# A minibinder against endonuclease III

Our target was endonuclease III from Alphaproteobacteria, a member of a family of DNA repair enzymes.

Here is its sequence, which may cover just one domain: MSQQDIVDTLIEKQGTLFSESMGIDLSADTGEADFAWLVGSILLAKRISHSLAERAGKALNEAGLMSVAGILDADEDRLLHTLGENGYKRYRELATNYLKETARWVEDELDGDLRRVRDGGDGDEVLERLHGAKGIGAVGAEIFAREAQWNWDEFYPRLEGPAADKARELGLSIDHGPLVSMAGSRTRFVRLAAALSRAAVDETAEEVEEAADKD

And here is the 73-residue minibinder we started from: MSEEDREKLKRILRAFKKKGYSGFMAYALFRKYRKAKKKAGGGKVNFEAVLKFALETDDPDDYEEAIKKAMNQ

Co-folded model of the target and the binder:
């Protein structure tokens, strides 16, 4: 099975972005979409399964609770209720606190625009500054950067963490040039990185290789 | 990554999935385990104890403490 076949199958079967699953449109290239994805990354960086985190994120988004203003204006009970009804129960109080504090941080330190965290920084500096978001440690920052590279040049091209480990397991080059070339575009590379991450955390490598063989 | 490491990762992923836990956290544990194993000179870190304590640990930031507990077993 060729590397190109593996790449194409990953994008086709697993290439839905985690942000997309939450209803976040990174292609809009706005501070609002980026902040919504930071909220989504906080949810994904807890022990709750990613499918429950994705469901909870989608529900928060639909409720207007993935914006700086929306989170700051909401009673805590709205956040707790939305999370809990969507299966995000064990950590809902912690997540509510993190979301409130993160929105406050963006409002107070970044003038309401998460994209200001990029000012004058390279990729490593921007990743470090993202720890200003309560609930974003190393795991959350990697989750965020993997899809933020849709728009944030400081992160592009990036293949790290579970995605890189899965690429090695599948026998793919981890060199960015060949991977970007096989994906065919920047946005398909980001979809490939998301697909590799999904395959890694769900142990679906055998299913991906199996599907590619049938094609 | 070695065949042994890959089998340990699969063990962590399955255990976390059975509990409804995030695969992202499973990878976080795996990386801390590998780092601890490297520092201990190979096979001195008790994987079964690491997994047991990690499954009882609520915060992934505390996985280093879980590994320390396992090393004292």
């Amino acid at each position: 099975m060729s590397q190109q076949d593996i790449v194409d199958t990953l994008i086709e079967k697993q290439g839905t972005l985690f942000s997309e699953s939450m209803g976040i449109d990174l292609s809009a290239d706005t501070g609002e979409a980026d902040f919504a994805w930071l909220v989504g990354s906080i949810l994904l960086a807890k022990r709750i399964s990613h499918s429950l985190a994705e469901r909870a994120g989608k529900a928060l988004n639909e409720a207007g609770l993935m914006s700086v203003a929306g989170i700051l204006d909401a009673d805590e009970d709205r956040l707790l209720h939305t999370l809990g009804e969507n299966g995000y129960k064990r950590y809902r109080e912690l997540a509510t606190n993190y979301l409130k504090e993160t929105a406050r941080w963006v409002e107070d330190e970044l003038d309401g625009d998460l994209r200001r965290v990029r000012d004058g920084g390279d990729g490593d500096e921007v990743l470090e500054r993202l720890h200003g978001a309560k609930g974003i440690g190393a795991v959350g920052a990697e989750i965020f950067a993997r899809e933020a590279q849709w728009n944030w040049d400081e992160f592009y091209p990036r293949l790290e963490g579970p995605a890189a480990d899965k690429a090695r397991e599948l026998g793919l080059s981890i060199d960015h040039g060949p991977l970007v070339s096989m994906a065919g575009s920047r946005t398909r590379f980001v979809r490939l990185a998301a697909a590799l991450s999904r395959a890694a955390v769900d142990e679906t490598a055998e299913e991906v290789e199996e599907a590619a063989d049938k094609d | 990554m070695s065949e042994e490491d890959r089998e340990k990762l699969k063990r962590i992923l399955r255990a976390f999935k059975k509990k409804g836990y995030s695969g992202f956290m499973a990878y976080a544990l795996f990386r801390k385990y590998r780092k601890a194993k490297k520092k201990a000179g190979g096979g001195k870190v008790n994987f079964e104890a690491v997994l047991k304590f990690a499954l009882e640990t609520d915060d992934p930031d505390d996985y280093e403490e879980a590994i320390k507990k396992a090393m004292n077993q």

Think of the site in two parts. Target loops supplied a basic, polar edge, with Lys46, Arg47, Ser49 and Arg90. Target helices supplied a hydrophobic patch, with Phe18, Val139, Ile143, Pro162 and Val201, bordered by acidic residues.

Every structure and outcome I describe came from a model's predictions, and none from measurement. Each mutant was made from, and compared with, the best design so far, which I'll call the incumbent.

## Around the target's Arg47

We began with Y21R, and the mutant ranked far worse than the starting design. Tyr21, in the loop before the binder's second helix, had rested against the target's Arg47 and hydrogen-bonded to its Arg90. The mutant could not be placed reliably, so I can only infer that a positive charge suited those arginines less than an aromatic ring did.

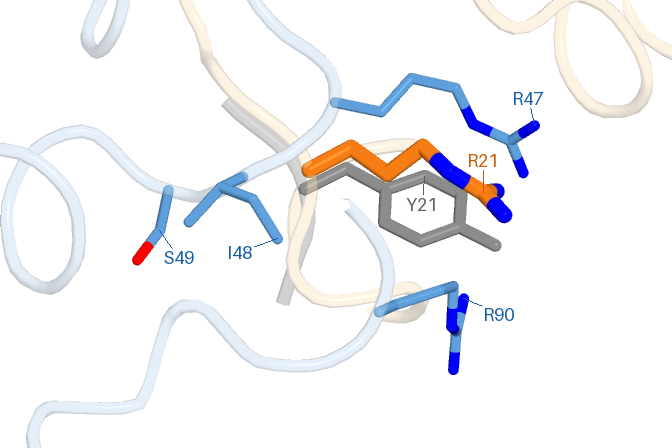
Y21R, with the old side chain in gray, the new one in orange, and the target's Arg47, Ile48, Ser49 and Arg90 in blue. These views use one predicted model apiece and draw its polar contacts as dashes; the discussion ignores those that don't recur across predictions.

L55F, in the binder's third helix, was predicted to be neutral. The backbone of Leu55 had hydrogen-bonded to the target's Arg47, whereas Phe55 only grazed that residue. That particular bond seemed dispensable, but with nothing gained, the incumbent stayed.

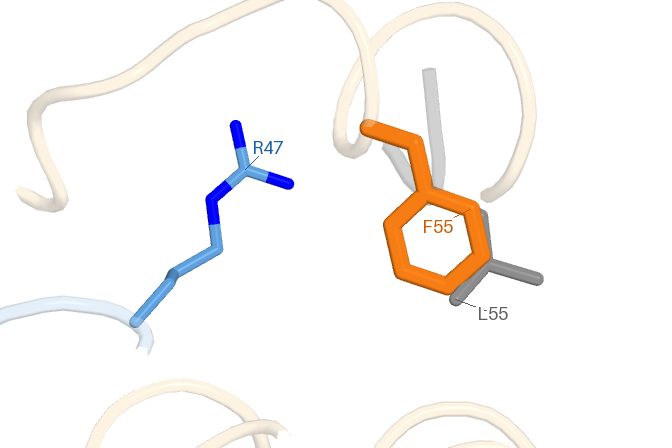
L55F beside the target's Arg47.

With M25D and K69A together, the modelled interface deteriorated. Met25, in the binder's second helix, had lain against the target's Ala45, Lys46, Arg47 and Val139. Aspartate kept only Arg47, forming a salt bridge with it. The binder's Pro60 and Tyr63 also picked up that arginine, but its Asp58 lost a salt bridge there, and its Leu55 and Arg31 lost hydrogen bonds. One salt bridge had effectively replaced another. Position 69, in the binder's fourth helix, made no lasting target contact before or after, though we cannot rule out its share in the result.

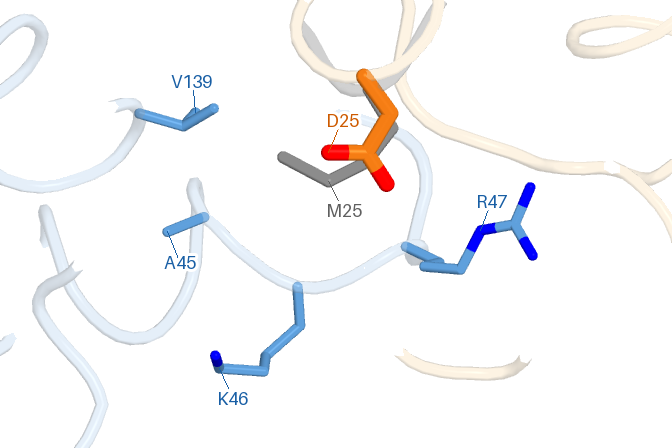
M25D among the target's Ala45, Lys46, Arg47 and Val139.

## The second helix and the hydrophobic patch

F24Y ranked worse than the incumbent. The binder's Phe24 had nestled against the target's Phe18, Ile143 and Val201, and with tyrosine the binding geometry became uncertain. Tyrosine adds only a hydroxyl, but burying one among nonpolar groups is generally costly, which may be what happened here.

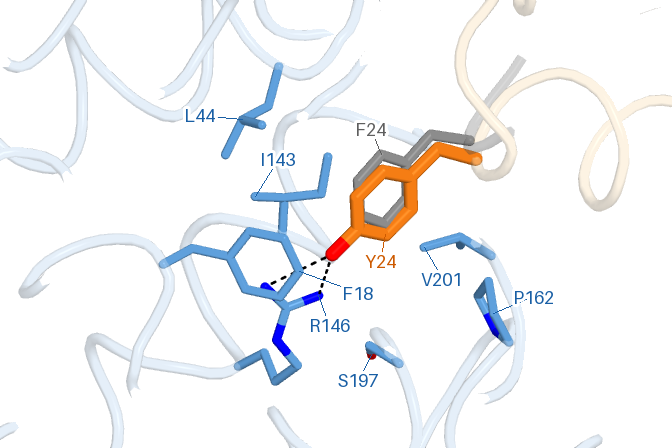
F24Y with target residues including Phe18, Ile143, Ser197 and Val201.

Pairing F24I with L55M was predicted to be strongly deleterious. No dependable complex emerged, so we cannot follow what became of the packing at binder position 24 or the backbone bond from position 55 to the target's Arg47. A short, branched isoleucine may have filled the ring's space poorly, but neither change was tested alone.

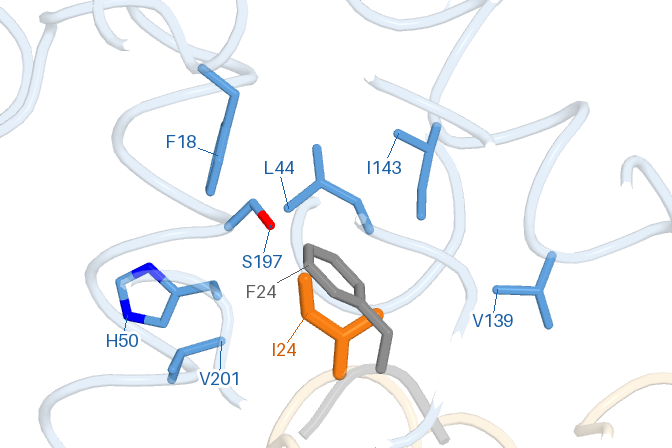
F24I with target residues including Phe18, Leu44, Ile143 and Val201.

A28I made the modelled interface deteriorate sharply. Ala28, a turn further along the binder's second helix, had just brushed the target's Val139, and the mutant had no trustworthy placement. A light contact need not mean spare room, and I suspect isoleucine was too bulky.

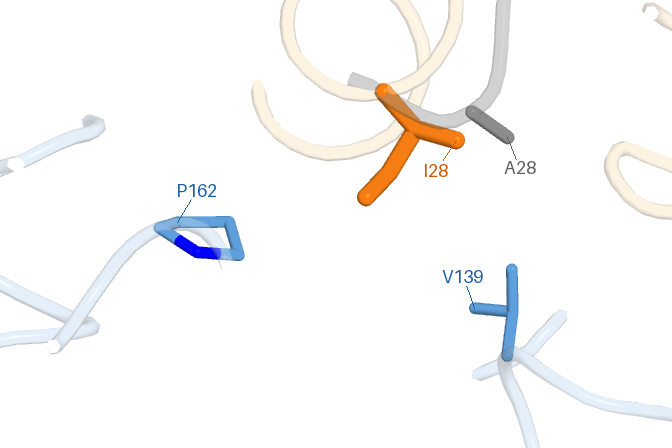
A28I near the target's Val139 and Pro162.

G23A ranked far worse. Gly23, at the start of that same helix, had made only glancing contact with the target's Val201, yet adding a methyl group left the docking unresolved. Perhaps the helix needed glycine to approach so closely, or to take its local backbone shape.

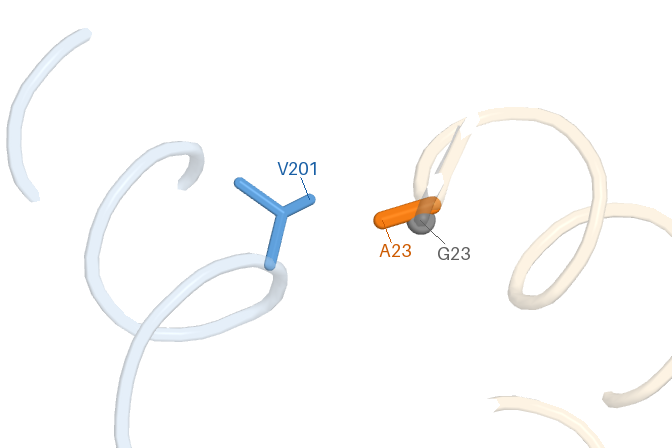
G23A next to the target's Val201.

## Along the second helix and its neighbours

The combination of M25T and R31E was predicted to be neutral, and was not kept. Of the methionine's target partners, Thr25 retained only Arg47. Further along the binder's helix, Arg31 had hydrogen-bonded to the backbone of the target's Gly161 and formed a salt bridge with its Asp165; glutamate put a like charge near that aspartate instead. These contacts don't explain the tolerance. The result did suggest that lost methionine packing was not the whole story in the M25D mutant.

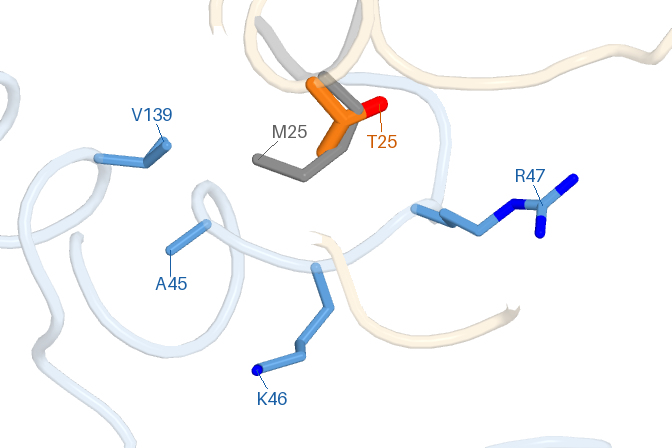
M25T with the target's Ala45, Lys46, Arg47 and Val139.

L55A ranked worse. The backbone bond to the target's Arg47 survived, while the binder's Arg31 lost its hydrogen bond to the target's Gly161. Recall that phenylalanine here gave up the Arg47 bond at no apparent cost. My inference is that bulk mattered more at this position, possibly by supporting the binder's own fold.

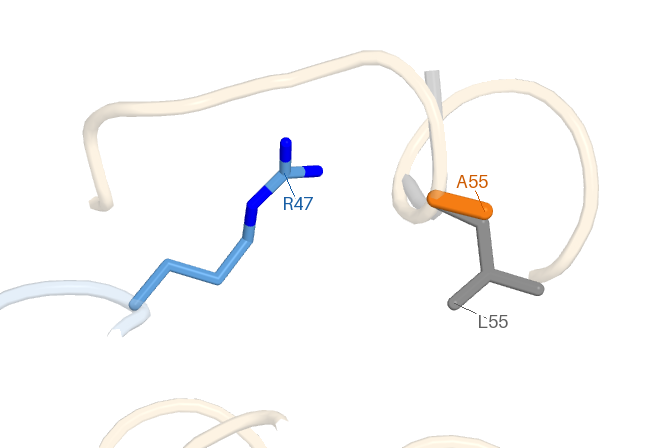
L55A beside the target's Arg47.

When G20F and S22L came together, the modelled interface deteriorated severely. Both binder loop residues had made backbone-to-backbone hydrogen bonds, Gly20 with the target's Ser49 and Ser22 with its Arg47. The mutant had no credible docked arrangement. Large side chains may have obstructed that close pairing, though either change could have been responsible.

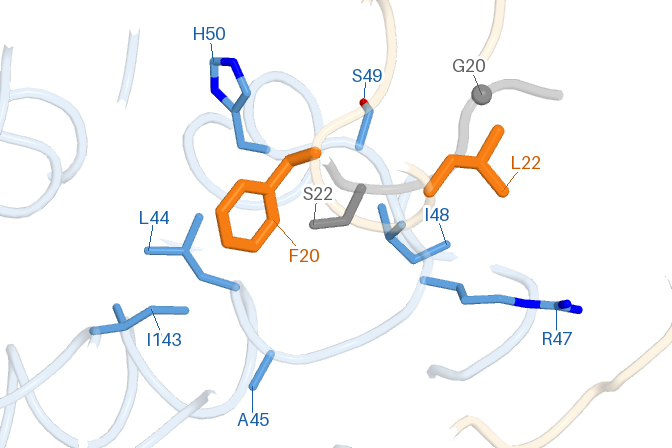
G20F and S22L laid onto the earlier design's pose, with target residues including Arg47, Ile48, Ser49 and His50.

Y27M was predicted to be highly deleterious. From the binder's second helix, Tyr27 had covered the target's Pro162, Asp165, Ala200 and Val201. With methionine, the binder's position was uncertain; a flexible chain was probably a poor substitute for a broad, rigid ring.

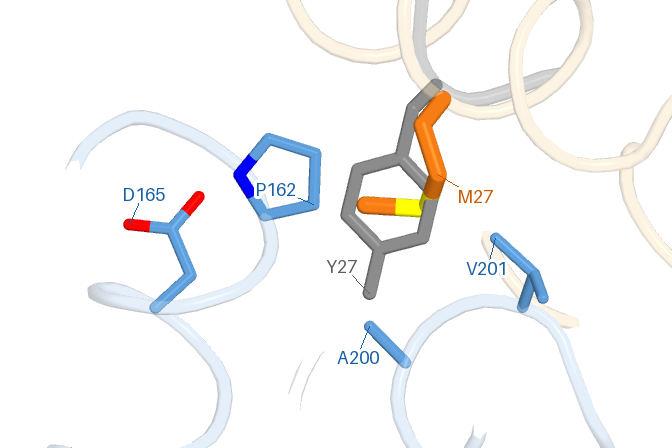
Y27M facing the target's Pro162, Asp165, Ala200 and Val201.

The mutant carrying G23T and M25D ranked far worse. It replaced both the glycine beside the target's Val201 and the methionine reaching from its Arg47 to its Val139, and yielded no reliable complex. Crowding at binder position 23 would fit the G23A result, but M25D had also appeared in a lower-ranking mutant, so we cannot divide the blame.

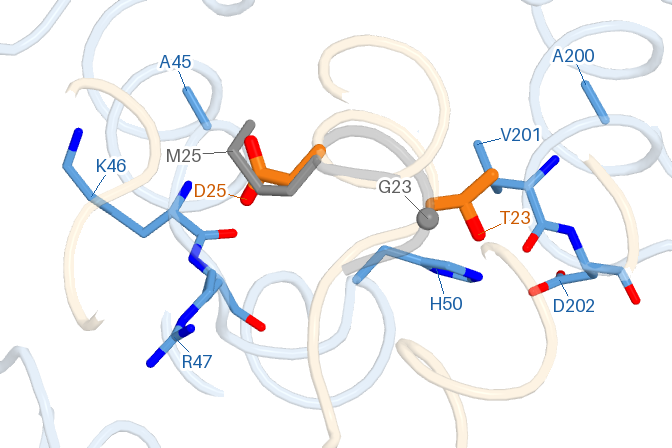
G23T and M25D laid onto the earlier design's pose, with target residues including Lys46, Arg47, Val201 and Asp202.

## The binder's loops and the start of its second helix

With T57P, the modelled interface improved, and this mutant became the incumbent. In the loop after the binder's third helix, Thr57 had made a backbone hydrogen bond to the target's Arg47. Proline only skimmed Arg47 and Arg90, but contacts shifted elsewhere. The binder's Phe16 now leaned on Arg47 and its Tyr21 on Arg90, while its Ser22 switched backbone partners from Arg47 to the target's Ile48. The binder's Arg31 and Leu55 lost hydrogen bonds. Because proline restricts the backbone, it may have helped by shaping the loop and reseating the binder.

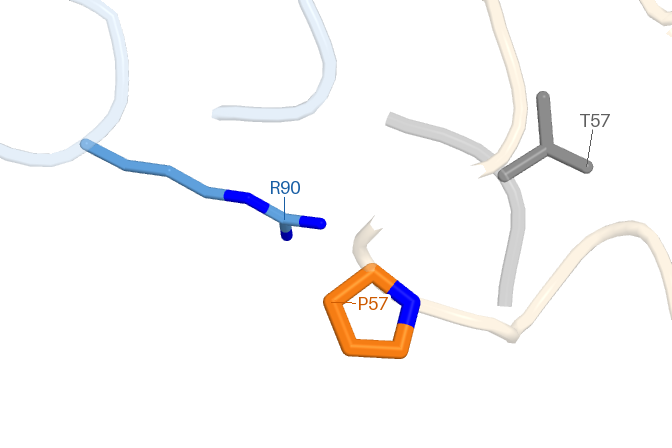
T57P near the target's Arg90, with the old binder laid onto the new pose.

E56D with P57L ranked far worse than this new incumbent. Binder position 56 lost its backbone bond to the target's Arg47, as did Asp59, while Leu57 and Leu55 gained such bonds. Also gone were the binder's Phe16 packing and its Ser22 pairing with the target's Ile48, both of which had arrived with proline. That fitted a structural role for Pro57, although shortening Glu56 may have contributed.

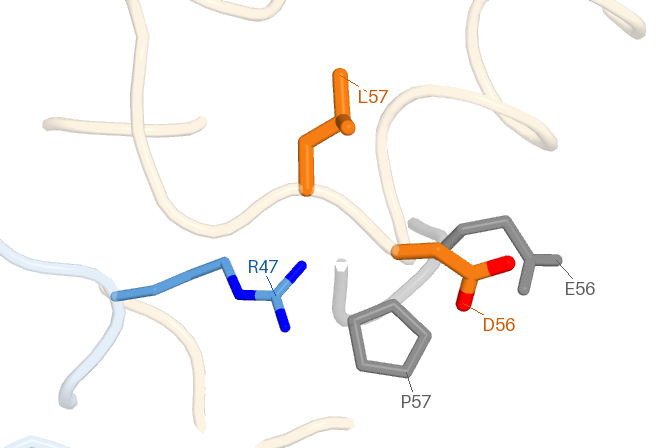
E56D and P57L near the target's Arg47, with the old binder laid onto the new pose.

G23N was predicted to be strongly deleterious. Where glycine had hardly met the target's Val201, asparagine pressed against it and hydrogen-bonded to the neighbouring Asp202. The binder's Arg6 and Lys17 even gained salt bridges to the target's Glu207 and Glu209. However, the binder's Gly20 and Ser22 lost their backbone pairing, and its Tyr21 no longer lay against the target's Arg90. The added side chain seemingly displaced that loop, a loss the new contacts could not repay.

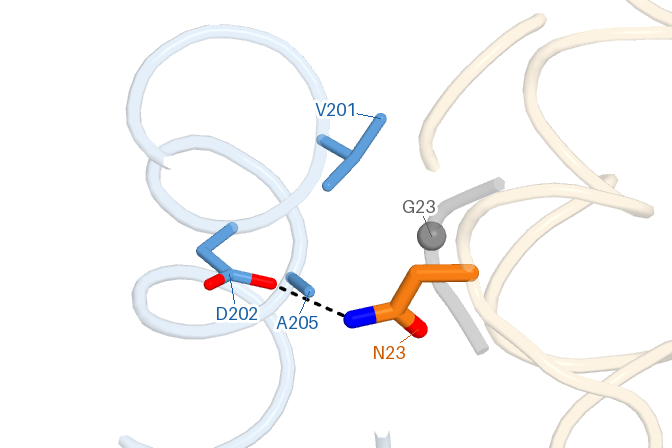
G23N with the target's Val201, Asp202 and Ala205.

S22M caused a large deterioration in the modelled interface. The binder's Ser22 had paired with the backbone of the target's Ile48, and the mutant could not be docked with confidence. Methionine offers the same backbone groups, so size or the loss of serine's hydroxyl was the likelier problem, consistent with the earlier mutant containing S22L.

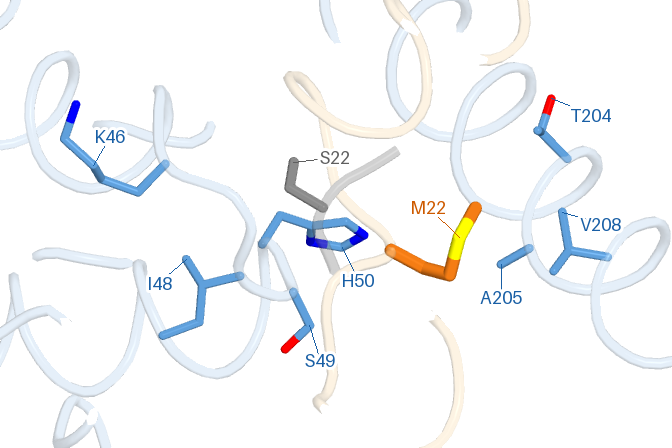
S22M with target residues including Lys46, Ile48, Ser49 and His50.

D59I together with P60E was predicted to be beneficial, and both changes were kept. In this binder loop, position 59 retained its backbone bond to the target's Arg47, and position 60 still touched that arginine only lightly. Moving the negative charge along and removing a proline might have let the loop settle differently, but the contacts don't account for the gain, and neither change was isolated.

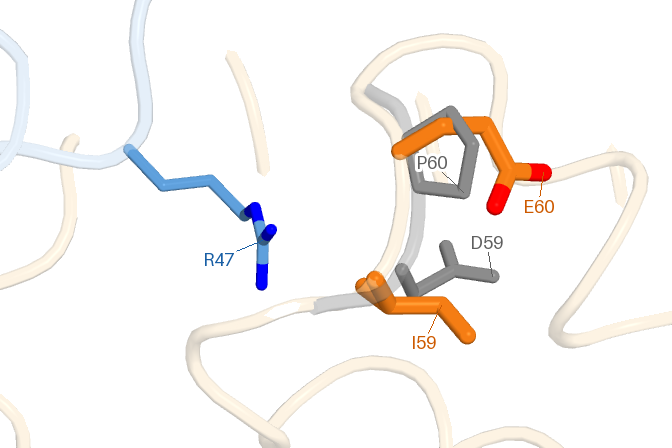
D59I and P60E beside the target's Arg47.

## The interface as a whole

The best design carried T57P, D59I and P60E. It ranked far better than the start, and its interface was predicted with confidence.

Here is its sequence: MSEEDREKLKRILRAFKKKGYSGFMAYALFRKYRKAKKKAGGGKVNFEAVLKFALEPDIEDDYEEAIKKAMNQ

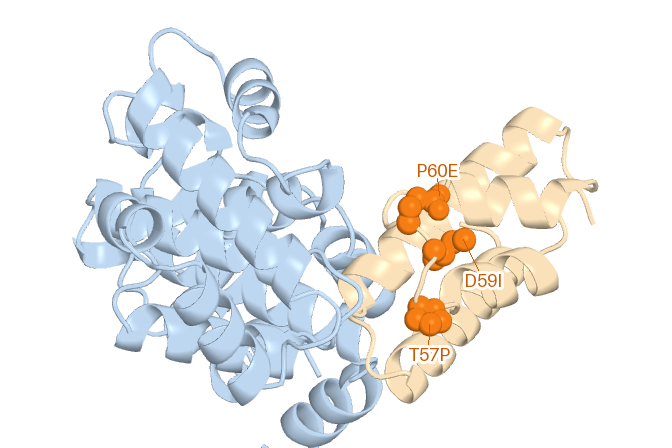
The final complex, with the target in pale blue, the binder in pale orange, and the side chains changed by T57P, D59I and P60E as orange spheres.

So what did this target want from a binder? On the hydrophobic patch, the predictions favored aromatic rings: binder Phe24 against the target's Phe18, Ile143 and Val201, and binder Tyr27 over its Pro162, Asp165 and Ala200. Beside those rings they favored glycine at 23 and a small alanine at 28. The binder's Met25 and Arg31 seemed more negotiable, and position 55 did better with a bulky hydrophobic residue than with alanine.

At the basic edge, they favored small residues at binder positions 20 and 22, pairing with the target's backbone, and tyrosine at 21 against its arginines. The binder's other loop did best with Pro57, Ile59 and Glu60, offering backbone hydrogen bonds to the target's Arg47 while binder Asp61 formed salt bridges with the target's Lys46 and Arg47.

The predictions argued against a positive charge at binder position 21, bulk at 22 or 28, any of the side chains tried at 23, a hydroxyl on the ring at 24, and giving up either ring on the hydrophobic patch.